# Side-chain replacements in a minibinder against 2-pyrone-4,6-dicarboxylate hydrolase

The target is 2-pyrone-4,6-dicarboxylate hydrolase, a bacterial enzyme, and the binder is a 66-residue minibinder. All structures and outcomes here come from computation, not from an assay.

Target sequence: MTASSVPHSSSVERPRPALPDNACDAHLHILDARFAPAIAGTPTPTHMTWDDYGLLQKHLGSSRAVIVQAKHYGFDNACLLDAIARSQGKARGIAVVATDISDRELERLDQAGVRGLRFSLWNNANAVASWDTLAPLAARIAELGWHIQLHAAADQLVAHERLIAHLPTPLVIDHMGRLPPHAGLAHPAALLLRRWLEAGKTWIKLSGAYLNSDSGAPNYAPTLETARQMVQWAPTRMFWGSDWPHITEQHKPDDAQLVNLLNDWAGEHRQTILVDNPAYFYGFTD

Starting binder sequence: MLTKRERYVYSNALEEMAYDGLGLKVEGDKAISPDGSVVLDLNDPASAAEAIRLYSAALERQEAAQ

Here is the predicted structure of the unmutated complex.
Amino acid sequence: MTASSVPHSSSVERPRPALPDNACDAHLHILDARFAPAIAGTPTPTHMTWDDYGLLQKHLGSSRAVIVQAKHYGFDNACLLDAIARSQGKARGIAVVATDISDRELERLDQAGVRGLRFSLWNNANAVASWDTLAPLAARIAELGWHIQLHAAADQLVAHERLIAHLPTPLVIDHMGRLPPHAGLAHPAALLLRRWLEAGKTWIKLSGAYLNSDSGAPNYAPTLETARQMVQWAPTRMFWGSDWPHITEQHKPDDAQLVNLLNDWAGEHRQTILVDNPAYFYGFTD
Amino acid sequence: MLTKRERYVYSNALEEMAYDGLGLKVEGDKAISPDGSVVLDLNDPASAAEAIRLYSAALERQEAAQ
């Protein structure tokens, strides 16, 4: 019998040690051909549905998830909401919305399990307009108890330090702040990240190892130094995320190898990062 | 002319196709192939048709190689 393979993952390894009960993957995307793309005619990649992700969960032994709106859908969160509903309370959502979104629609998203907004701003092509929308939307969602998730280049974190520091919401930094591999912790953004972590406003996703590495698999250098230091600064402010289905990667990584990086990155804090931090932040209960 | 809403949605979706799917480099408002032969304006809806064609071909190759 053909063993069940995990779509968009080489899935050769297993987590070692096994993941703890209630382990959360704090960053993945769902794409499903039932839902129309933002740009008409855009093909939807196959095998990236919630059911497909369930194969990864079975393989890794994770059971909680934070689903992040794919750029594929723009401001249409219907695919995200369908996946959250299919999770039966085991997932939360991070949406992308227009600045003119109604309060009623925000309330609908909240009731459906959305807990924050993502701004992917590292691309200069859309940075100006998107940075302009950050503060107004943050002010509106602060009343819901939501947060901002920010994907920005390290230089952009420095350039927008004042704006970011004054946001009225908690902040989640995607993919370890995208510190350039050659600079790593020497980049000025590292001091900002430390300050924001110590102020208690900011969390960091230990995710996207391939986005932070010159060498890739198996060790994803130089992520060990960067991630270990971030864990030492604030172990209760870290999440792990797979970034499945690894849209940026033509050769899909082994997700078990990715989560096994936490053995060296987190040491004794592995359960805190996989279980306790997301349960606290996203309100998962048993 | 694109509205702000269309521009935001277009740029993010095209970025997924051009940068994430096609491996083009983003330089300002453009996504450019390493040899410069493919140039997509991330703010021009006319680039969307070209991006979709290239991305469809890339996805077909990726699925065939699996």

The site combines loops and short helical stretches of the target, mixing nonpolar residues (I39, P43, P45, F75, I247) with polar ones (K71, H72, N123, N126). The starting binder meets it mainly through its first helix, with further contacts from a strand, loops and the second helix.

## Trial 1: Y19M

Binder Y19, in the first helix, only grazes target W122. With methionine in its place, predicted affinity rises. M19 packs against target W122 and T248, while binder V26 gains contact with W122 and binder N43 with target A125. The flexible chain probably fits beside the tryptophan more easily than a rigid ring does. Y19M is carried forward.

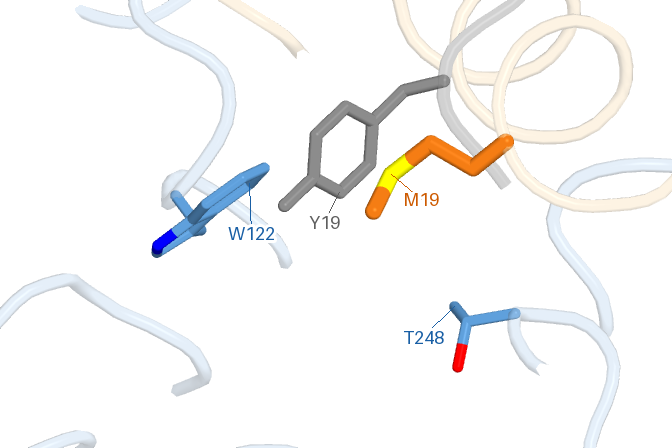
Y19M beside target W122 and T248, with the old side chain in gray, the new one in orange and target residues in blue. Each close-up shows one of several predicted models, with close polar atoms joined by dashes; the text counts only contacts that most of the models share.

## Trial 2: L59M

Binder L59, in the second helix, rests on target P43 and P45. Its replacement by methionine is predicted to weaken binding greatly, and leucine stays. The variant cannot be placed reliably on the target, so its contacts are unknown. Branched leucine may cover the proline rings better than a linear chain.

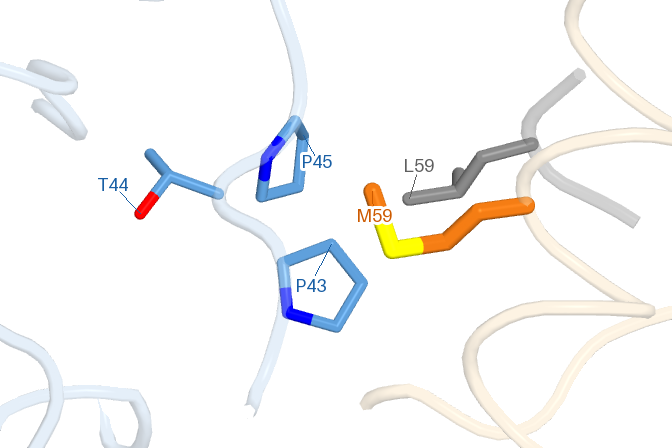
L59M with target P43, T44 and P45.

## Trial 3: L42F

Binder L42, a loop residue, makes marginal contact with target N123 and A125. The modelled interface deteriorates when it becomes phenylalanine, and the replacement is dropped. F42 packs on both residues and binder D20 gains a hydrogen bond to the backbone of target T248, but binder N43 loses A125. The ring may simply trade its neighbour's contact for its own.

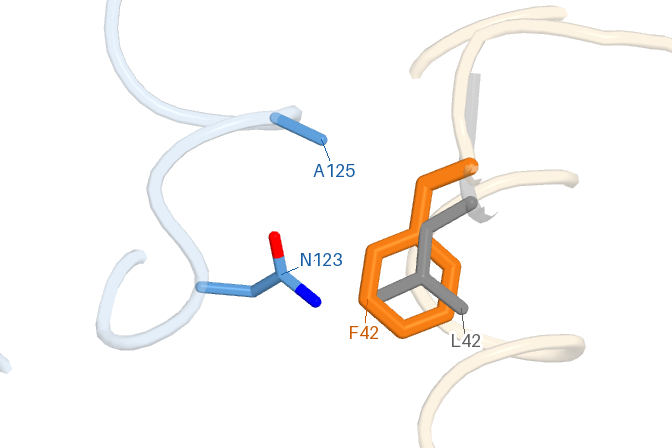
L42F with target N123 and A125.

## Trial 4: R5L

Binder R5, early in the first helix, lies against target F75. Leucine here is expected to reduce affinity, so arginine remains. The binder shifts: L5 meets target I39 instead, and new contacts form with target V128 and N126. Meanwhile binder Y8, V9 and A13 lose target S130, F75 and I39, respectively. The long arginine side chain may help hold the helix in register.

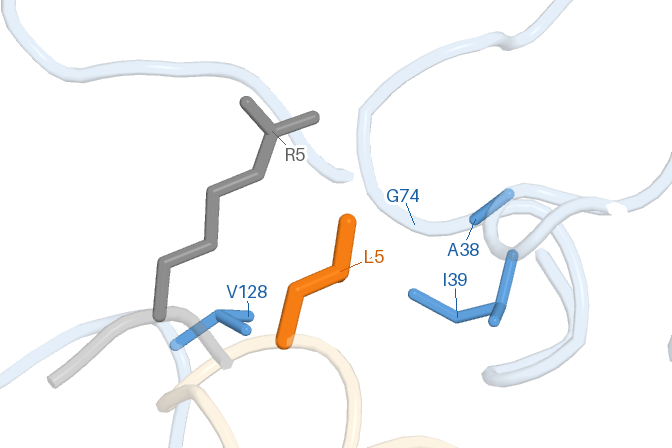
R5L with target A38, I39, G74 and V128, the old binder laid onto the new pose.

## Trial 5: E16F

Binder E16, in the first helix, packs on target K71, H72 and I247 and hydrogen-bonds to the H72 backbone. Phenylalanine at this position is predicted to boost binding substantially. F16 gives up the hydrogen bond but keeps the packing and also reaches target L31 and P45, while binder E15 gains packing on K71. The likely reason is that this largely nonpolar pocket suits a hydrophobic ring better than a carboxylate, which is costly to strip of water. E16F joins the best design so far.

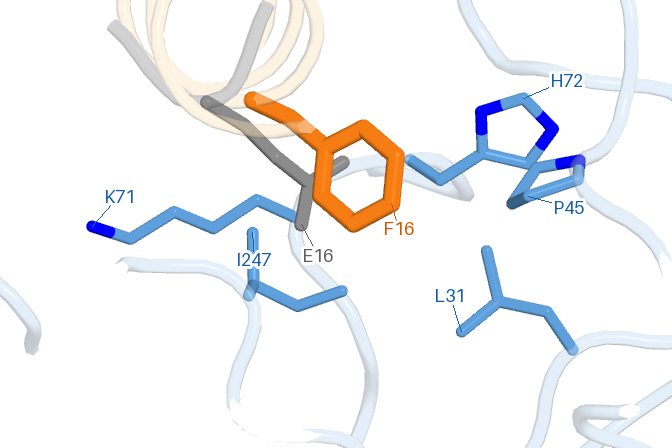
E16F with target L31, P45, K71, H72 and I247.

## Trial 6: N12S

Binder N12, a helical turn before F16, touches target K71. When it is replaced by serine, the modelled interface improves. S12 retains K71 and adds a hydrogen bond to target N126. Binder Y8 now packs on target F75 and V96, giving up a hydrogen bond to the S120 backbone, and binder R5 loses target V97 and T133. The shorter polar side chain probably lets the helix settle more favorably. N12S is kept.

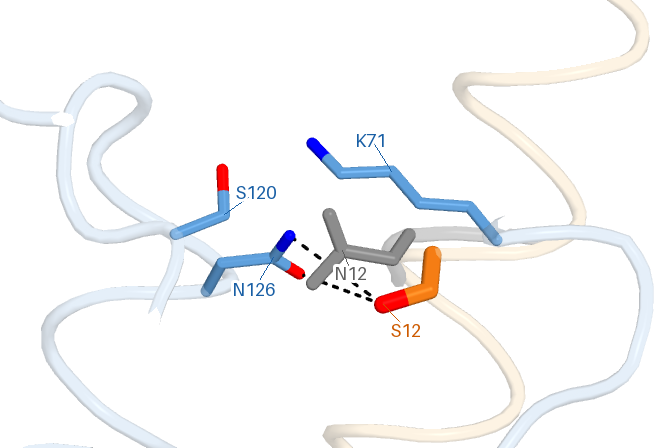
N12S with target K71, S120 and N126.

## Trial 7: S11L

Binder S11, in the first helix, packs on target A125 and hydrogen-bonds to N126. Predicted affinity falls sharply with leucine, which is not adopted. L11 touches N126 but cannot hydrogen-bond through its side chain. Binder S12 also loses its bond to N126, binder K4 its salt bridge with target D132, and binder Y10 its contact with target I39. The extra bulk may pry the helix from its seat.

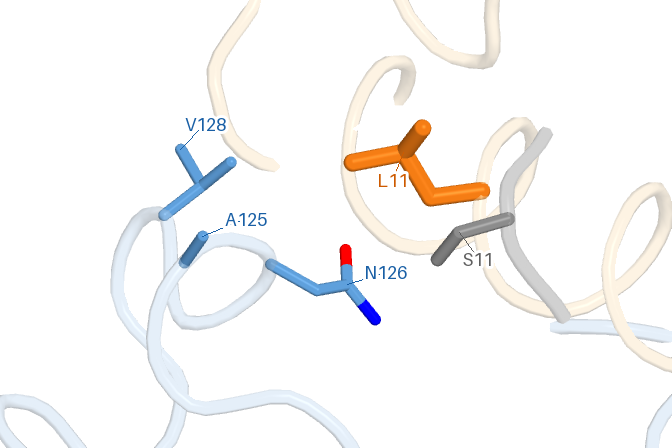
S11L with target A125, N126 and V128.

## Trial 8: D20L

Binder D20, in the loop after the first helix, contacts target I247. A leucine there is predicted to diminish binding markedly, and aspartate is retained. L20 finds no stable partner on the target. Although binder L42 gains packing on target A125, binder Y8 and S12 lose their contacts with N126, and binder E15 loses its hydrogen bond to target N123. The loop probably needs a polar residue here, despite the nonpolar I247.

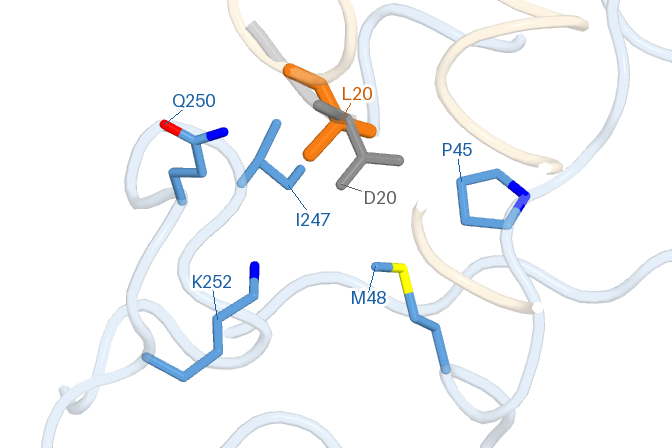
D20L with target P45, M48, I247, Q250 and K252.

## Trial 9: S11I

Binder S11, which contacts target A125 and hydrogen-bonds to N126, is now replaced by isoleucine. This is expected to reduce affinity severely, so serine stays. No dependable binding arrangement emerges. Isoleucine and leucine both add bulk and remove the hydroxyl, so either change could account for the two results.

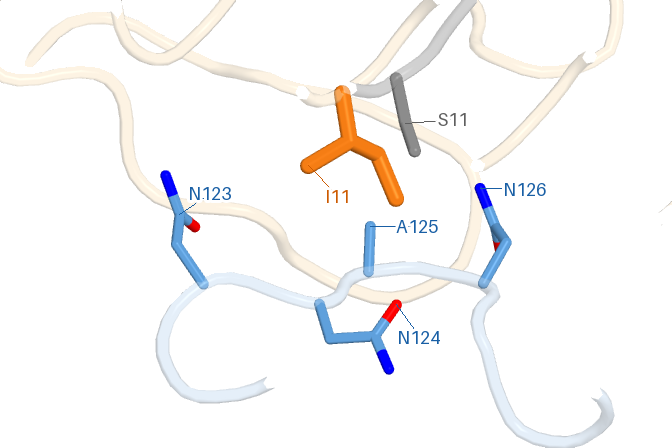
S11I with target N123, N124, A125 and N126.

## Trial 10: F16Y

In the best design so far, binder F16 sits among target L31, P45, H72 and I247. With tyrosine, the modelled interface deteriorates greatly, and phenylalanine is kept. Of these partners, Y16 holds only I247. The pocket seems to lack room or a bonding partner for the added hydroxyl, consistent with its preferring phenylalanine to glutamate.

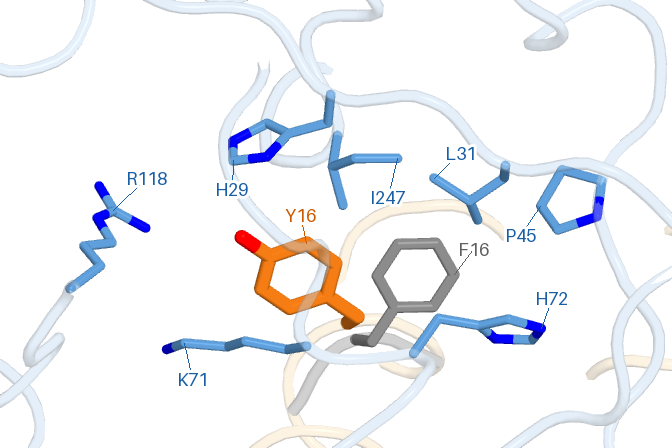
F16Y with target L31, P45, H72, I247 and nearby residues.

## Trial 11: E15L

Binder E15, in the first helix, forms a salt bridge with target K71 and hydrogen bonds with W122 and N123, packing on each. Replacement by leucine is predicted to weaken binding drastically and is discarded. The variant's position on the target is uncertain. Leucine can supply neither the charge nor the hydrogen bonds, which probably anchor this part of the helix.

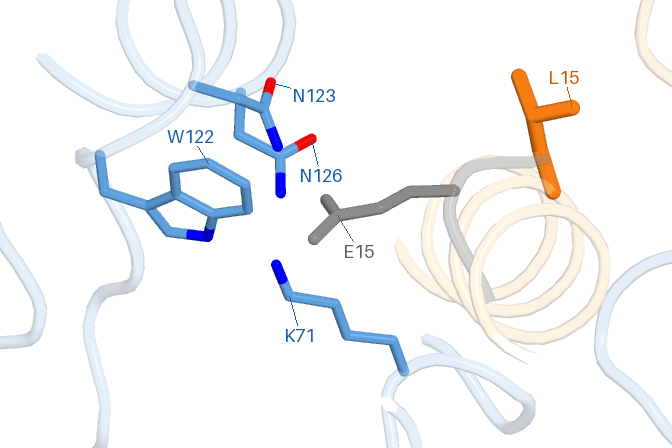
E15L with target K71, W122, N123 and N126, the variant laid onto the earlier design's pose.

## Trial 12: L42F

The loop replacement L42F is tried again, now with F16 and S12 present and binder L42 just brushing target A125. Predicted affinity is essentially unchanged, and leucine remains. F42 again packs on target N123 and A125. Binder E15 gains a hydrogen bond to target N126, and the backbone of binder D20 one to target Q250. Binder N43 loses nothing this time, which may explain the milder result, but why the added contacts bring no benefit is unclear.

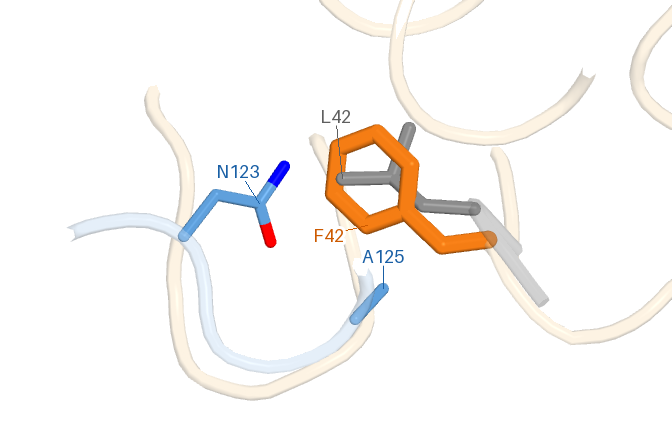
L42F with target N123 and A125.

## Trial 13: D20S

Binder D20, the loop residue against target I247, is replaced by serine. The change is predicted to diminish binding and is not carried forward. S20 keeps I247 and makes a backbone hydrogen bond to target Q250, so the contacts do not explain the decline. Serine fares less poorly than leucine, suggesting that polarity helps and that aspartate's charge or shape adds something more.

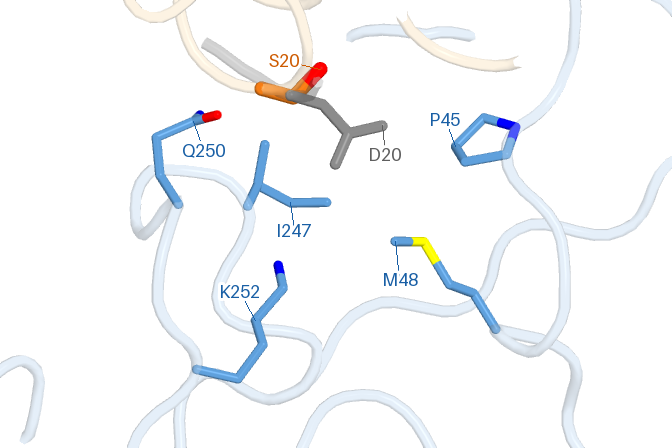
D20S with target P45, M48, I247, Q250 and K252.

## Trial 14: M17N

Binder M17, late in the first helix, packs on target T42. With asparagine, predicted affinity falls steeply, so methionine stays. The variant has no trustworthy placement on the target. A short polar amide probably cannot reproduce methionine's nonpolar reach to T42.

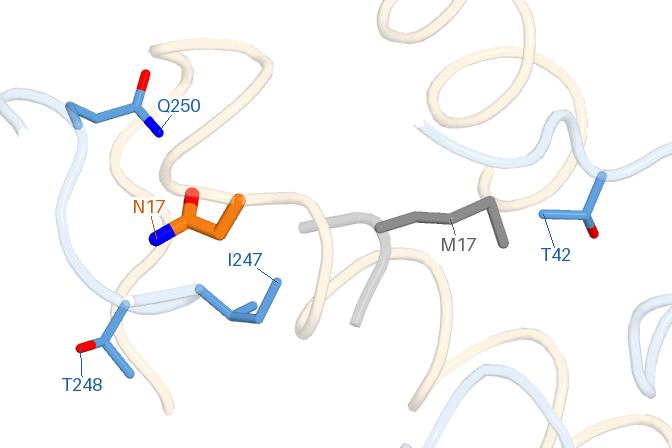
M17N with target T42, I247, T248 and Q250, the variant laid onto the earlier design's pose.

## The best design and what the target favors

The best design overall carries N12S, E16F and Y19M. Its interface is modelled with confidence, and it is predicted to bind much more strongly than the starting design.

Final binder sequence: MLTKRERYVYSSALEFMAMDGLGLKVEGDKAISPDGSVVLDLNDPASAAEAIRLYSAALERQEAAQ

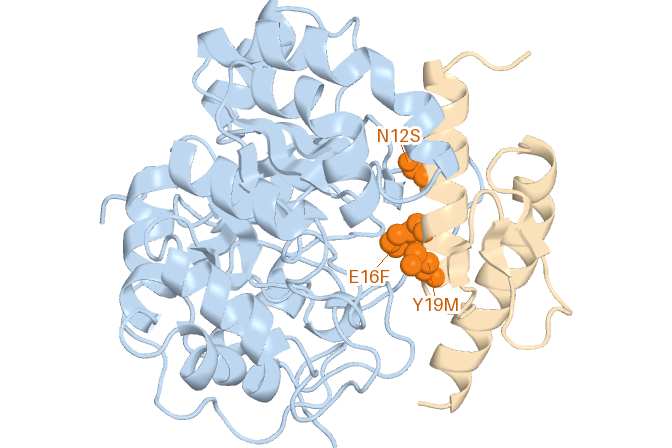
The whole final complex, with the target in pale blue, the binder in pale orange and side chains that differ from the start as orange spheres.

The predictions favor an interface carried by the binder's first helix. Position 16 gives the largest gain, with phenylalanine in the pocket of target L31, P45, H72 and I247. Beside it, glutamate at 15 pairs with target K71 and hydrogen-bonds to W122 and N123. Small serines at 11 and 12 suit target N126, while methionines at 17 and 19 cover target T42 and W122, respectively. Around this core, the predictions prefer binder R5 on target F75, binder D20 by target I247, and binder L59 on target P43 and P45.

They disfavor glutamate or tyrosine at binder position 16, bulky nonpolar residues at 11, leucine at 5, 15 or 20, serine at 20, asparagine at 17 and methionine at 59. Phenylalanine at 42 adds contacts without any predicted gain. Hydrophobic bulk appears to pay where a pocket fits it, and to cost where it displaces a polar anchor.